The surface this nanobody comes to cover on YwnH, a bacterial phosphinothricin acetyltransferase, spans a helix, neighbouring strands and several loops. It mixes hydrophobic side chains with polar and charged ones.

Target sequence: MSSVVSIRHANRDELAAIVDIYNQSIPKRMATADVEPVSVSSRQAWFDSHHERRPLWVAVKENRVLGWCSLRDFYGRPAYDITAEVAVYIDRDWHGFGVAQYLLRHAINKAPSLGIQTLVAFVFAHNLPSIGLFQKNQFQVWGELPQLARLDKRYVDLTILGLPLNEHRANI

Starting nanobody: DVQLVESGGGLVQPGGSLRLSCAASESISKFKLMAWYRQGPGEQRELVAVIFSSGRTSYADSVKGRFTISRDNAKNMVYLLMSNLRPEDTAVYYCNRDVNSPWGQGTQVTVSS

The predicted pose of the binder on its target:
């Protein structure tokens, strides 16, 4: 892996690359609940929903986006503001080069300064590469939701992976 | 920390079968996931099979249809039945639960004529 790979906040002119990387994951029926490619225009609102406490990062090399990482609200209610959902997607040409690990470590390291006390990931139970990535980074299996989605004619289970970012949860 | 001890590896001919065992020092019924990993020469450790506390299982594409993971909560044992073994299955096999458990020594599987 080149030492020239860097992580930064996504620019809007990179949204097409971000959408392309996301759409690469759809045919495999492994990572996403979308079953058809999404358009760049349909993702404008999703892009705009990110902000300083819920960032969208890209991993870049020579202005090429290799992958991205999104932090979003878990459930969207005020009591959950201390918890964020993490998602990581990597361009297929860069799988196996440690880019996902790099992005996920960045998110883990930054999240406390953003007011986040817990990260959660939602991963289909058959997506062993993703489960392995999260477990390698100290996420633990917190739940299994059976047959929560249908991909084509297949019912699939959803795994909830969680990482507490501080050790204490004493009542205030 | 739970102690996990792998056994059952050995030398086997292509097309052969082996059953690996993982003995746990604590009740495995409280773990939401048990898993088998393998690490071939010069390779990174890879996840090959999982079994959830519900009993549901998932497999890496490279082993689907040939490997079967199972658990016996009463004996605190997790198993990996490997069938139709190929030379590319040669690796040290490890079991684990969630992250943060120390890795055991593993058990060597060698598929060679």
């Amino acid at each position: 892996m080149s030492s020239v790979v860097s992580i930064r906040h996504a620019n809007r002119d990179e949204l097409a690359a971000i959408v392309d990387i996301y759409n690469q994951s759809i045919p495999k029926r492994m990572a996403t609940a979308d079953v058809e490619p999404v358009s760049v225009s349909s993702r404008q609102a999703w892009f705009d929903s990110h902000h300083e406490r819920r960032p969208l990062w890209v991993a870049v090399k020579e202005n090429r986006v290799l992958g991205w990482c999104s932090l979003r609200d878990f459930y969207g209610r005020p009591a959950y503001d201390i918890t964020a959902e993490v998602a990581v997607y990597i361009d297929r040409d860069w799988h196996g080069f440690g880019v996902a690990q790099y992005l996920l470590r960045h998110a883990i390291n930054k999240a406390p300064s953003l007011g986040i006390q817990t990260l959660v990931a939602f991963v289909f139970a058959h997506n062993l590469p993703s489960i392995g990535l999260f477990q390698k980074n100290q996420f633990q299996v917190w739940g299994e939701l059976p047959q929560l989605a249908r991909l084509d004619k297949r019912y699939v289970d959803l795994t909830i992976l969680g990482l507490p970012l501080n050790e204490h949860r004493a009542n205030i | 920390d739970v102690q996990l001890v792998e056994s059952g590896g050995g030398l086997v001919q292509p097309g052969g079968s082996l059953r690996l065992s993982c003995a746990a020092s604590e009740s495995i019924s409280k773990f939401k996931l048990m898993a088998w990993y393998r690490q071939g020469p010069g390779e990174q450790r890879e996840l090959v099979a999982v079994i959830f506390s519900s009993g549901r299982t998932s497999y890496a594409d490279s082993v689907k249809g040939r490997f079967t993971i199972s658990r016996d909560n009463a004996k605190n044992m997790v198993y990996l039945l490997m069938s139709n073994l190929r030379p590319e299955d040669t690796a040290v096999y490890y079991c684990n639960r969630d992250v943060n458990s120390p890795w055991g020594q593993g058990t060597q599987v060698t598929v060679s004529s």

Every structure and binding effect here is a computed estimate that experiments would have to confirm. Residues are numbered sequentially along each chain, without an antibody numbering scheme. Each mutant is built from and compared with the reference, the best design so far. At first that is the starting nanobody, which has no reliably predicted position on the target.

## Mutant 1: all three binding loops

Q: What happens with Leu33 to Tyr in CDR1, Phe52 to Trp in CDR2 and Val99 to Lys in CDR3? The original residues have no known partners.

A: Predicted affinity decreases. The binder's placement stays uncertain, and none of the three larger side chains can be blamed individually.

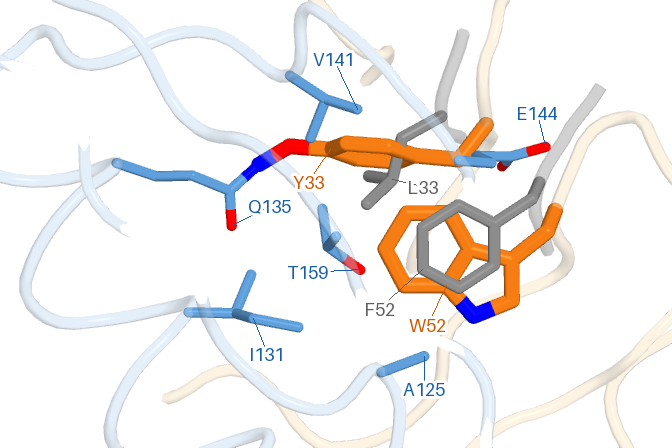
Phe52 to Trp and Leu33 to Tyr, with old side chains gray, new ones orange and target residues, including Val141 and Glu144, blue. The close-ups each come from a single predicted structure, whose polar contacts are dashed; a bond that most other predictions lack is treated as absent in the text.

## Mutant 2: three CDR2 positions

Q: How do Phe52 to Leu, Ser54 to Glu and Ser58 to Tyr fare together, in a loop whose contacts are unresolved?

A: The mutant underperforms in silico. It moves aromatic bulk and adds negative charge, but no dependable complex shows which matters.

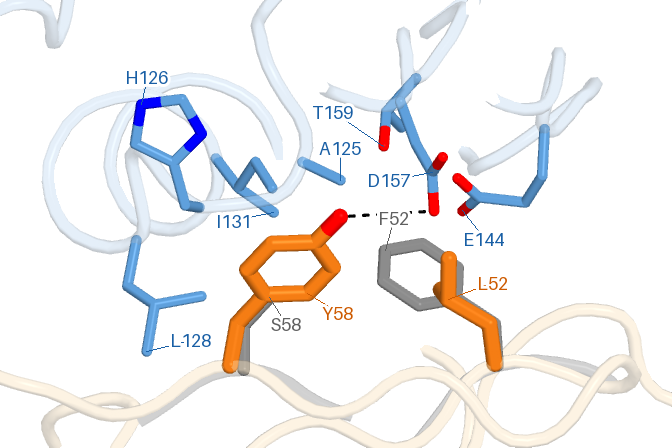
Ser58 to Tyr and Phe52 to Leu, with target Ala125, Leu128 and Glu144.

## Mutant 3: an aromatic at 32

Q: Lys32 in CDR1 has no assignable partner. What does Lys32 to Trp do?

A: Predicted affinity decreases. Trading a flexible, positive side chain for a broad ring system leaves the binding mode unsettled.

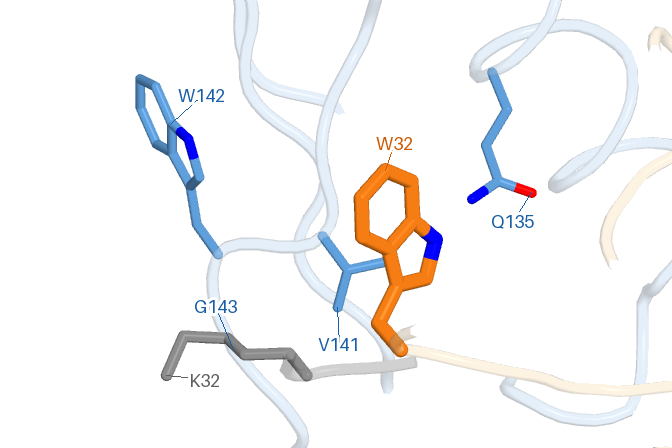
Lys32 to Trp, with target Val141 and Trp142.

## Mutant 4: an amide at 52

Q: With its contacts still unknown, how does CDR2 respond to Phe52 to Gln alone?

A: This mutant underperforms the reference in silico. Phenylalanine may suit the position better, though without a trustworthy pose that is only a guess.

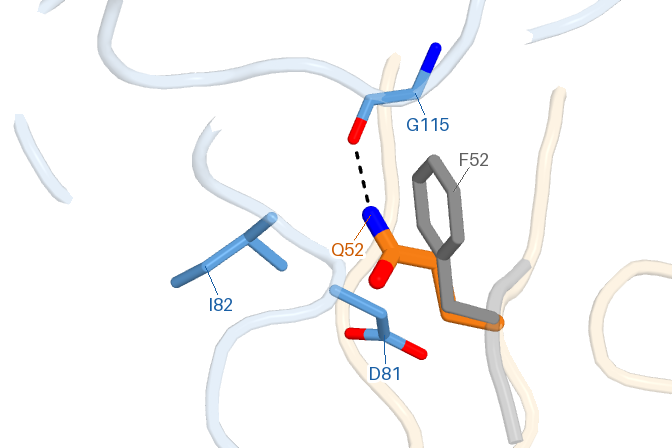
Phe52 to Gln, with the old binder overlaid on the new pose, and target Asp81, Ile82 and Gly115.

## Mutant 5: charge reversal at 32

Q: What about Lys32 to Glu, which reverses the charge of this still unplaced CDR1 residue?

A: Predicted affinity decreases. The complex remains too uncertain to attribute this to any particular charge pair.

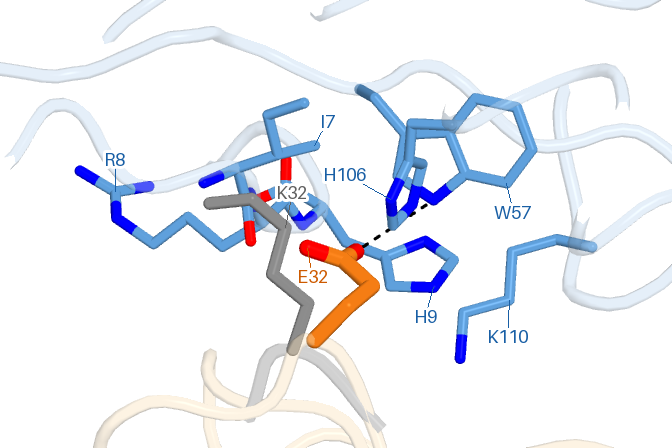
Lys32 to Glu, with the old binder overlaid on the new pose, and target Arg8, Trp57 and Lys110.

## Mutant 6: isoleucine at 99

Q: Val99 to Ile adds one carbon to a CDR3 residue with no established contacts. Does it matter?

A: Yes, the mutant underperforms in silico. Extra bulk may be unwelcome here, but no reliable interface emerges to confirm it.

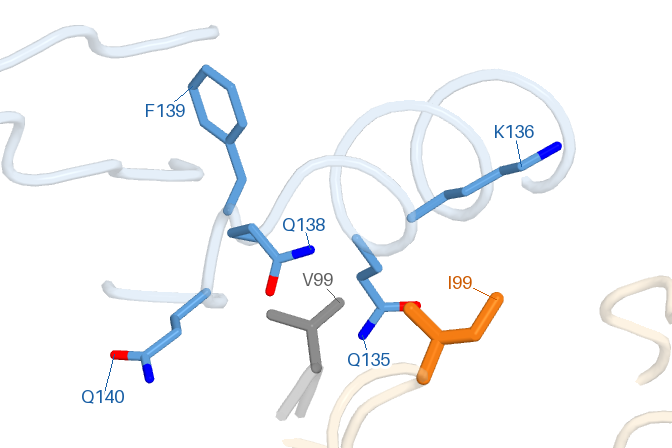
Val99 to Ile, with target Gln135, Gln138 and Gln140.

## Mutant 7: CDR1 and CDR2 together

Q: What follows from Leu33 to Ile, Phe52 to Ile and Tyr59 to Trp, all at positions with undetermined partners?

A: Predicted affinity decreases. The pose is still doubtful and the three effects cannot be separated. The starting nanobody remains the reference.

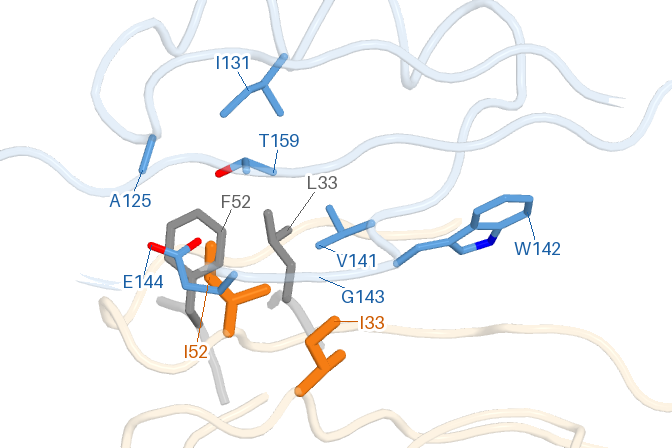
Phe52 to Ile and Leu33 to Ile, with target Ala125, Val141 and Glu144.

## Mutant 8: glycine at 99

Q: Val99 to Gly removes a CDR3 side chain whose contacts are unknown. What is the effect?

A: Predicted affinity increases, and this mutant becomes the reference. The binder now has a credible pose, with Gly99 grazing target Gln135. Since isoleucine did worse, a side chain here may get in the way, or glycine may let the loop bend more favorably.

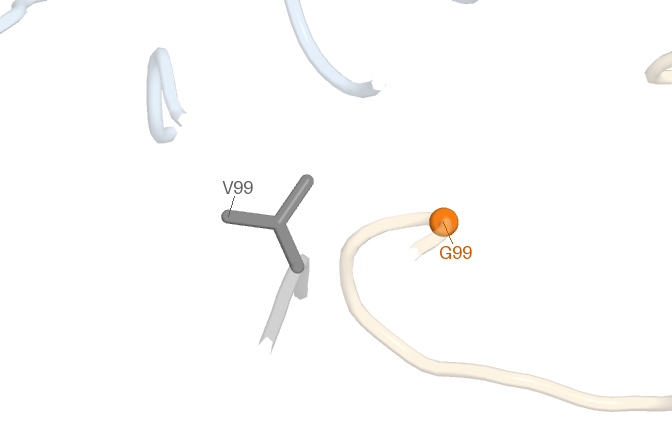
Val99 to Gly, with the old binder overlaid on the new pose and no target residue near enough to draw.

## Mutant 9: an aromatic at 98

Q: Asp98 in CDR3 makes only glancing contact with target Gln135. How does Asp98 to Phe compare?

A: It underperforms in silico by a wide margin, and the defined pose is lost. A large hydrophobic ring probably fits poorly in this part of the loop.

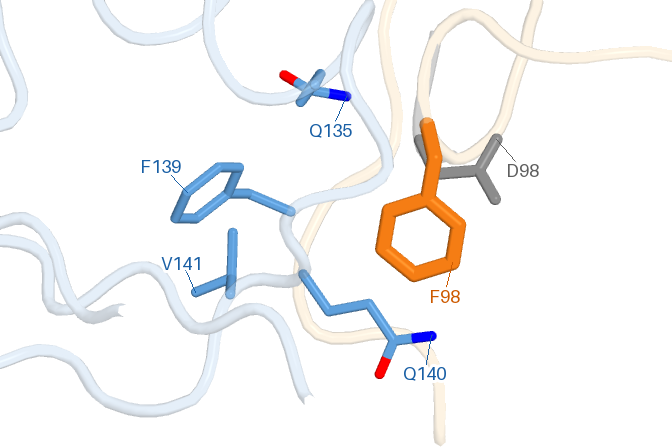
Asp98 to Phe, with target Gln135, Gln140 and Val141.

## Mutant 10: an aromatic at 54

Q: Ser54 in CDR2 forms a hydrogen bond with target Glu144. What does Ser54 to Trp bring?

A: A large decrease in predicted affinity. The binder can no longer be placed reliably, perhaps because a bulky ring cannot stand in for a small hydroxyl beside a carboxylate.

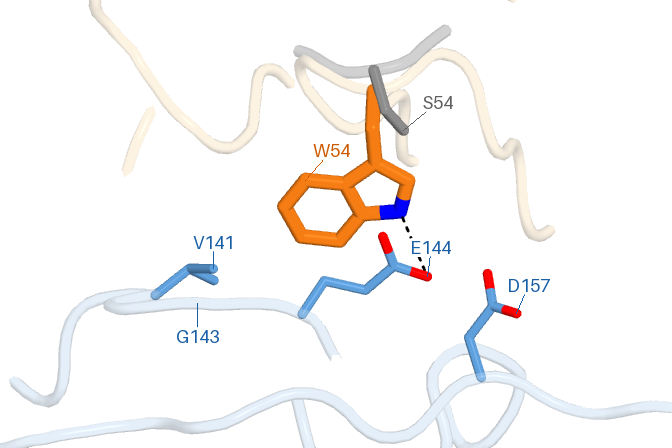
Ser54 to Trp, with target Glu144 and Asp157.

## Mutant 11: asparagine at 98

Q: Asp98, which brushes target Gln135, can lose its charge and keep its shape. How does Asp98 to Asn fare?

A: It outperforms the reference in silico and is carried forward. Asn98 makes the same faint contact, so contacts do not explain the gain. One possibility is that a neutral amide costs less to shield from water than a charged group.

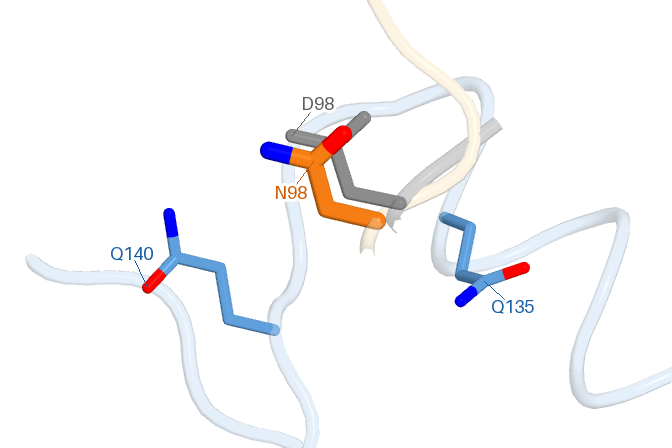
Asp98 to Asn, with target Gln135 and Gln140.

## Mutant 12: glutamine at 98

Q: Asn98 just reaches target Gln135. What if Asn98 to Gln extends the side chain by one carbon?

A: Predicted affinity decreases sharply. Gln98 lightly touches target Gln135 and Gln140, which hardly accounts for the drop. Taken with the phenylalanine result, this suggests the position needs a short side chain.

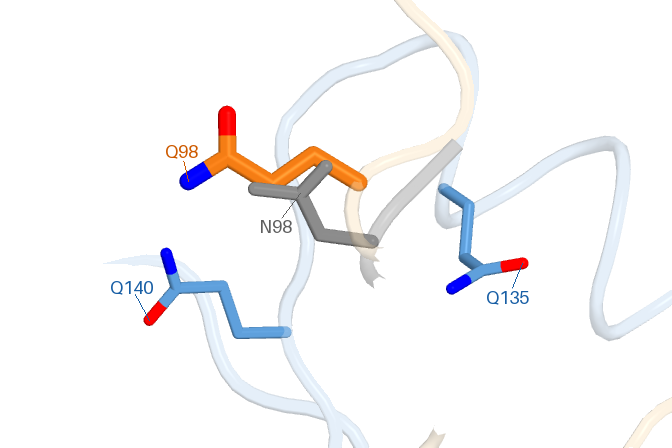
Asn98 to Gln, with target Gln135 and Gln140.

## Mutant 13: valine at 59

Q: Tyr59 in CDR2 only skims target Leu128. What comes of Tyr59 to Val?

A: The mutant outperforms in silico and takes over as the reference. Val59 meets target Leu128 just as lightly, so the benefit may be indirect, perhaps through the way a smaller, branched residue shapes the end of CDR2.

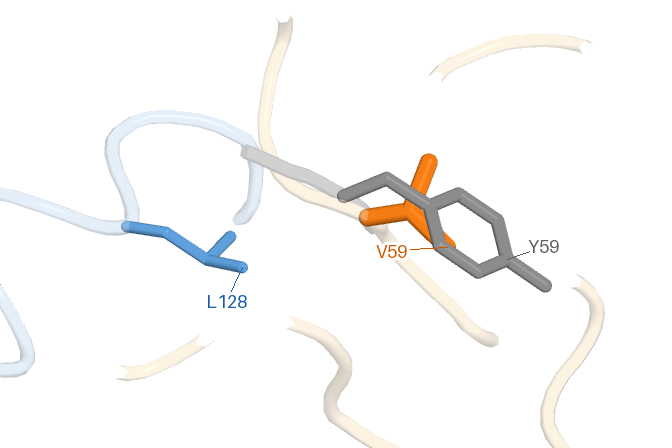
Tyr59 to Val, with target Leu128.

## Mutant 14: isoleucine at 54

Q: Ser54 still donates its hydrogen bond to target Glu144. How does Ser54 to Ile change things?

A: Predicted affinity decreases, so serine stays. Ile54 rests against target Glu144 without a hydrogen bond, and binder Arg56 loses its packing against that glutamate. Hydrophobic bulk seems to cost a polar interaction while also disturbing a neighbour.

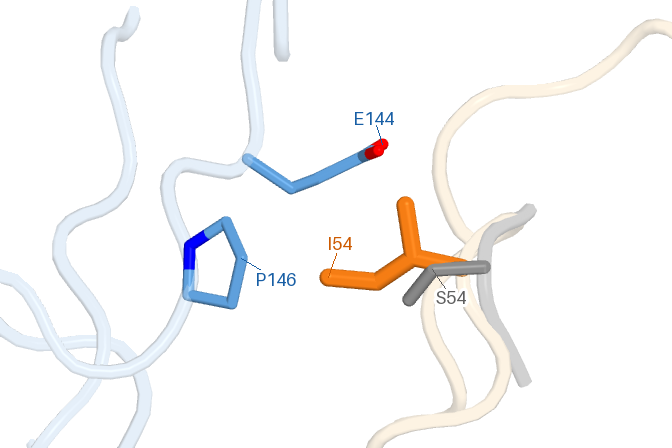
Ser54 to Ile, with target Glu144 and Pro146.

## Mutant 15: three aliphatic substitutions

Q: Binder Leu33 lies against target Val141, Val50 in CDR2 against target Leu128, and Ser58 hydrogen-bonds to the backbone of target Ala125. What do Leu33 to Ile, Val50 to Ile and Ser58 to Ala do together?

A: Predicted affinity increases, and all three are kept. Both isoleucines retain their predecessors' partners, while Ala58 gives up the hydrogen bond for light contact with target Ala125, His126 and Leu128. A better hydrophobic fit may outweigh the lost bond, but no single substitution can take the credit.

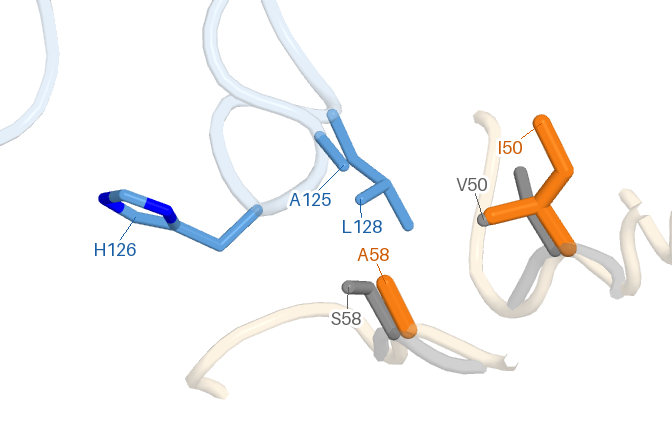
Ser58 to Ala and Val50 to Ile, with target Ala125, His126 and Leu128.

## The resulting design

Mutant 15 is the best overall and far outperforms the starting nanobody in silico, with a confidently modelled interface. It carries Leu33 to Ile, Val50 to Ile, Ser58 to Ala, Tyr59 to Val, Asp98 to Asn and Val99 to Gly.

Final sequence: DVQLVESGGGLVQPGGSLRLSCAASESISKFKIMAWYRQGPGEQRELVAIIFSSGRTAVADSVKGRFTISRDNAKNMVYLLMSNLRPEDTAVYYCNRNGNSPWGQGTQVTVSS

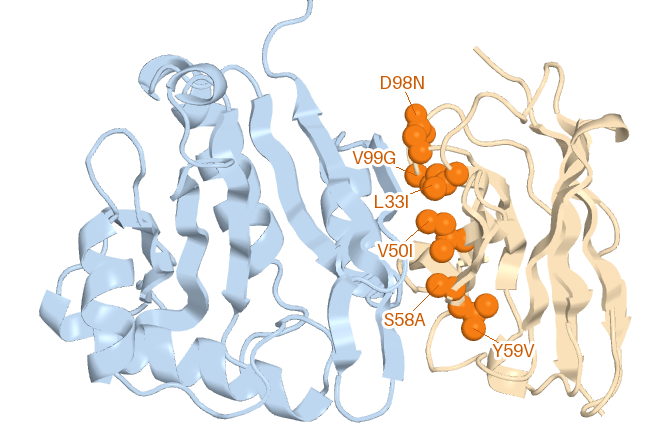
The whole final complex, with the target pale blue, the binder pale orange and side chains that differ from the start as orange spheres.

## What YwnH wants from a binder

The predictions favor nonpolar packing over the target's hydrophobic patch. Binder Leu47 and Ile50 cover target Leu128, with Leu47 also reaching target Ile131. Binder Lys32 and Ile33 meet target Val141, with Lys32 also against target Trp142, and binder Phe52 lies on target Ala125 and Glu144.

At the acidic edge, they favor a small hydrogen-bond donor and a positive charge: binder Ser54 bonds to target Glu144, and binder Arg56 forms salt bridges with target Glu144 and Asp157. Elsewhere, binder Tyr37 hydrogen-bonds to target Gln135, and binder Asn100 to that residue's backbone and to target Gln138. Binder Lys64 sits near target Arg154, a possible repulsion left untested.

Binder positions with little direct contact matter too, with predictions favoring glycine at 99, a short neutral amide at 98 and valine at 59. They argue against bulk at 54, 98 and 99, and against replacing Lys32 or Phe52, although those two were varied only while the pose was uncertain.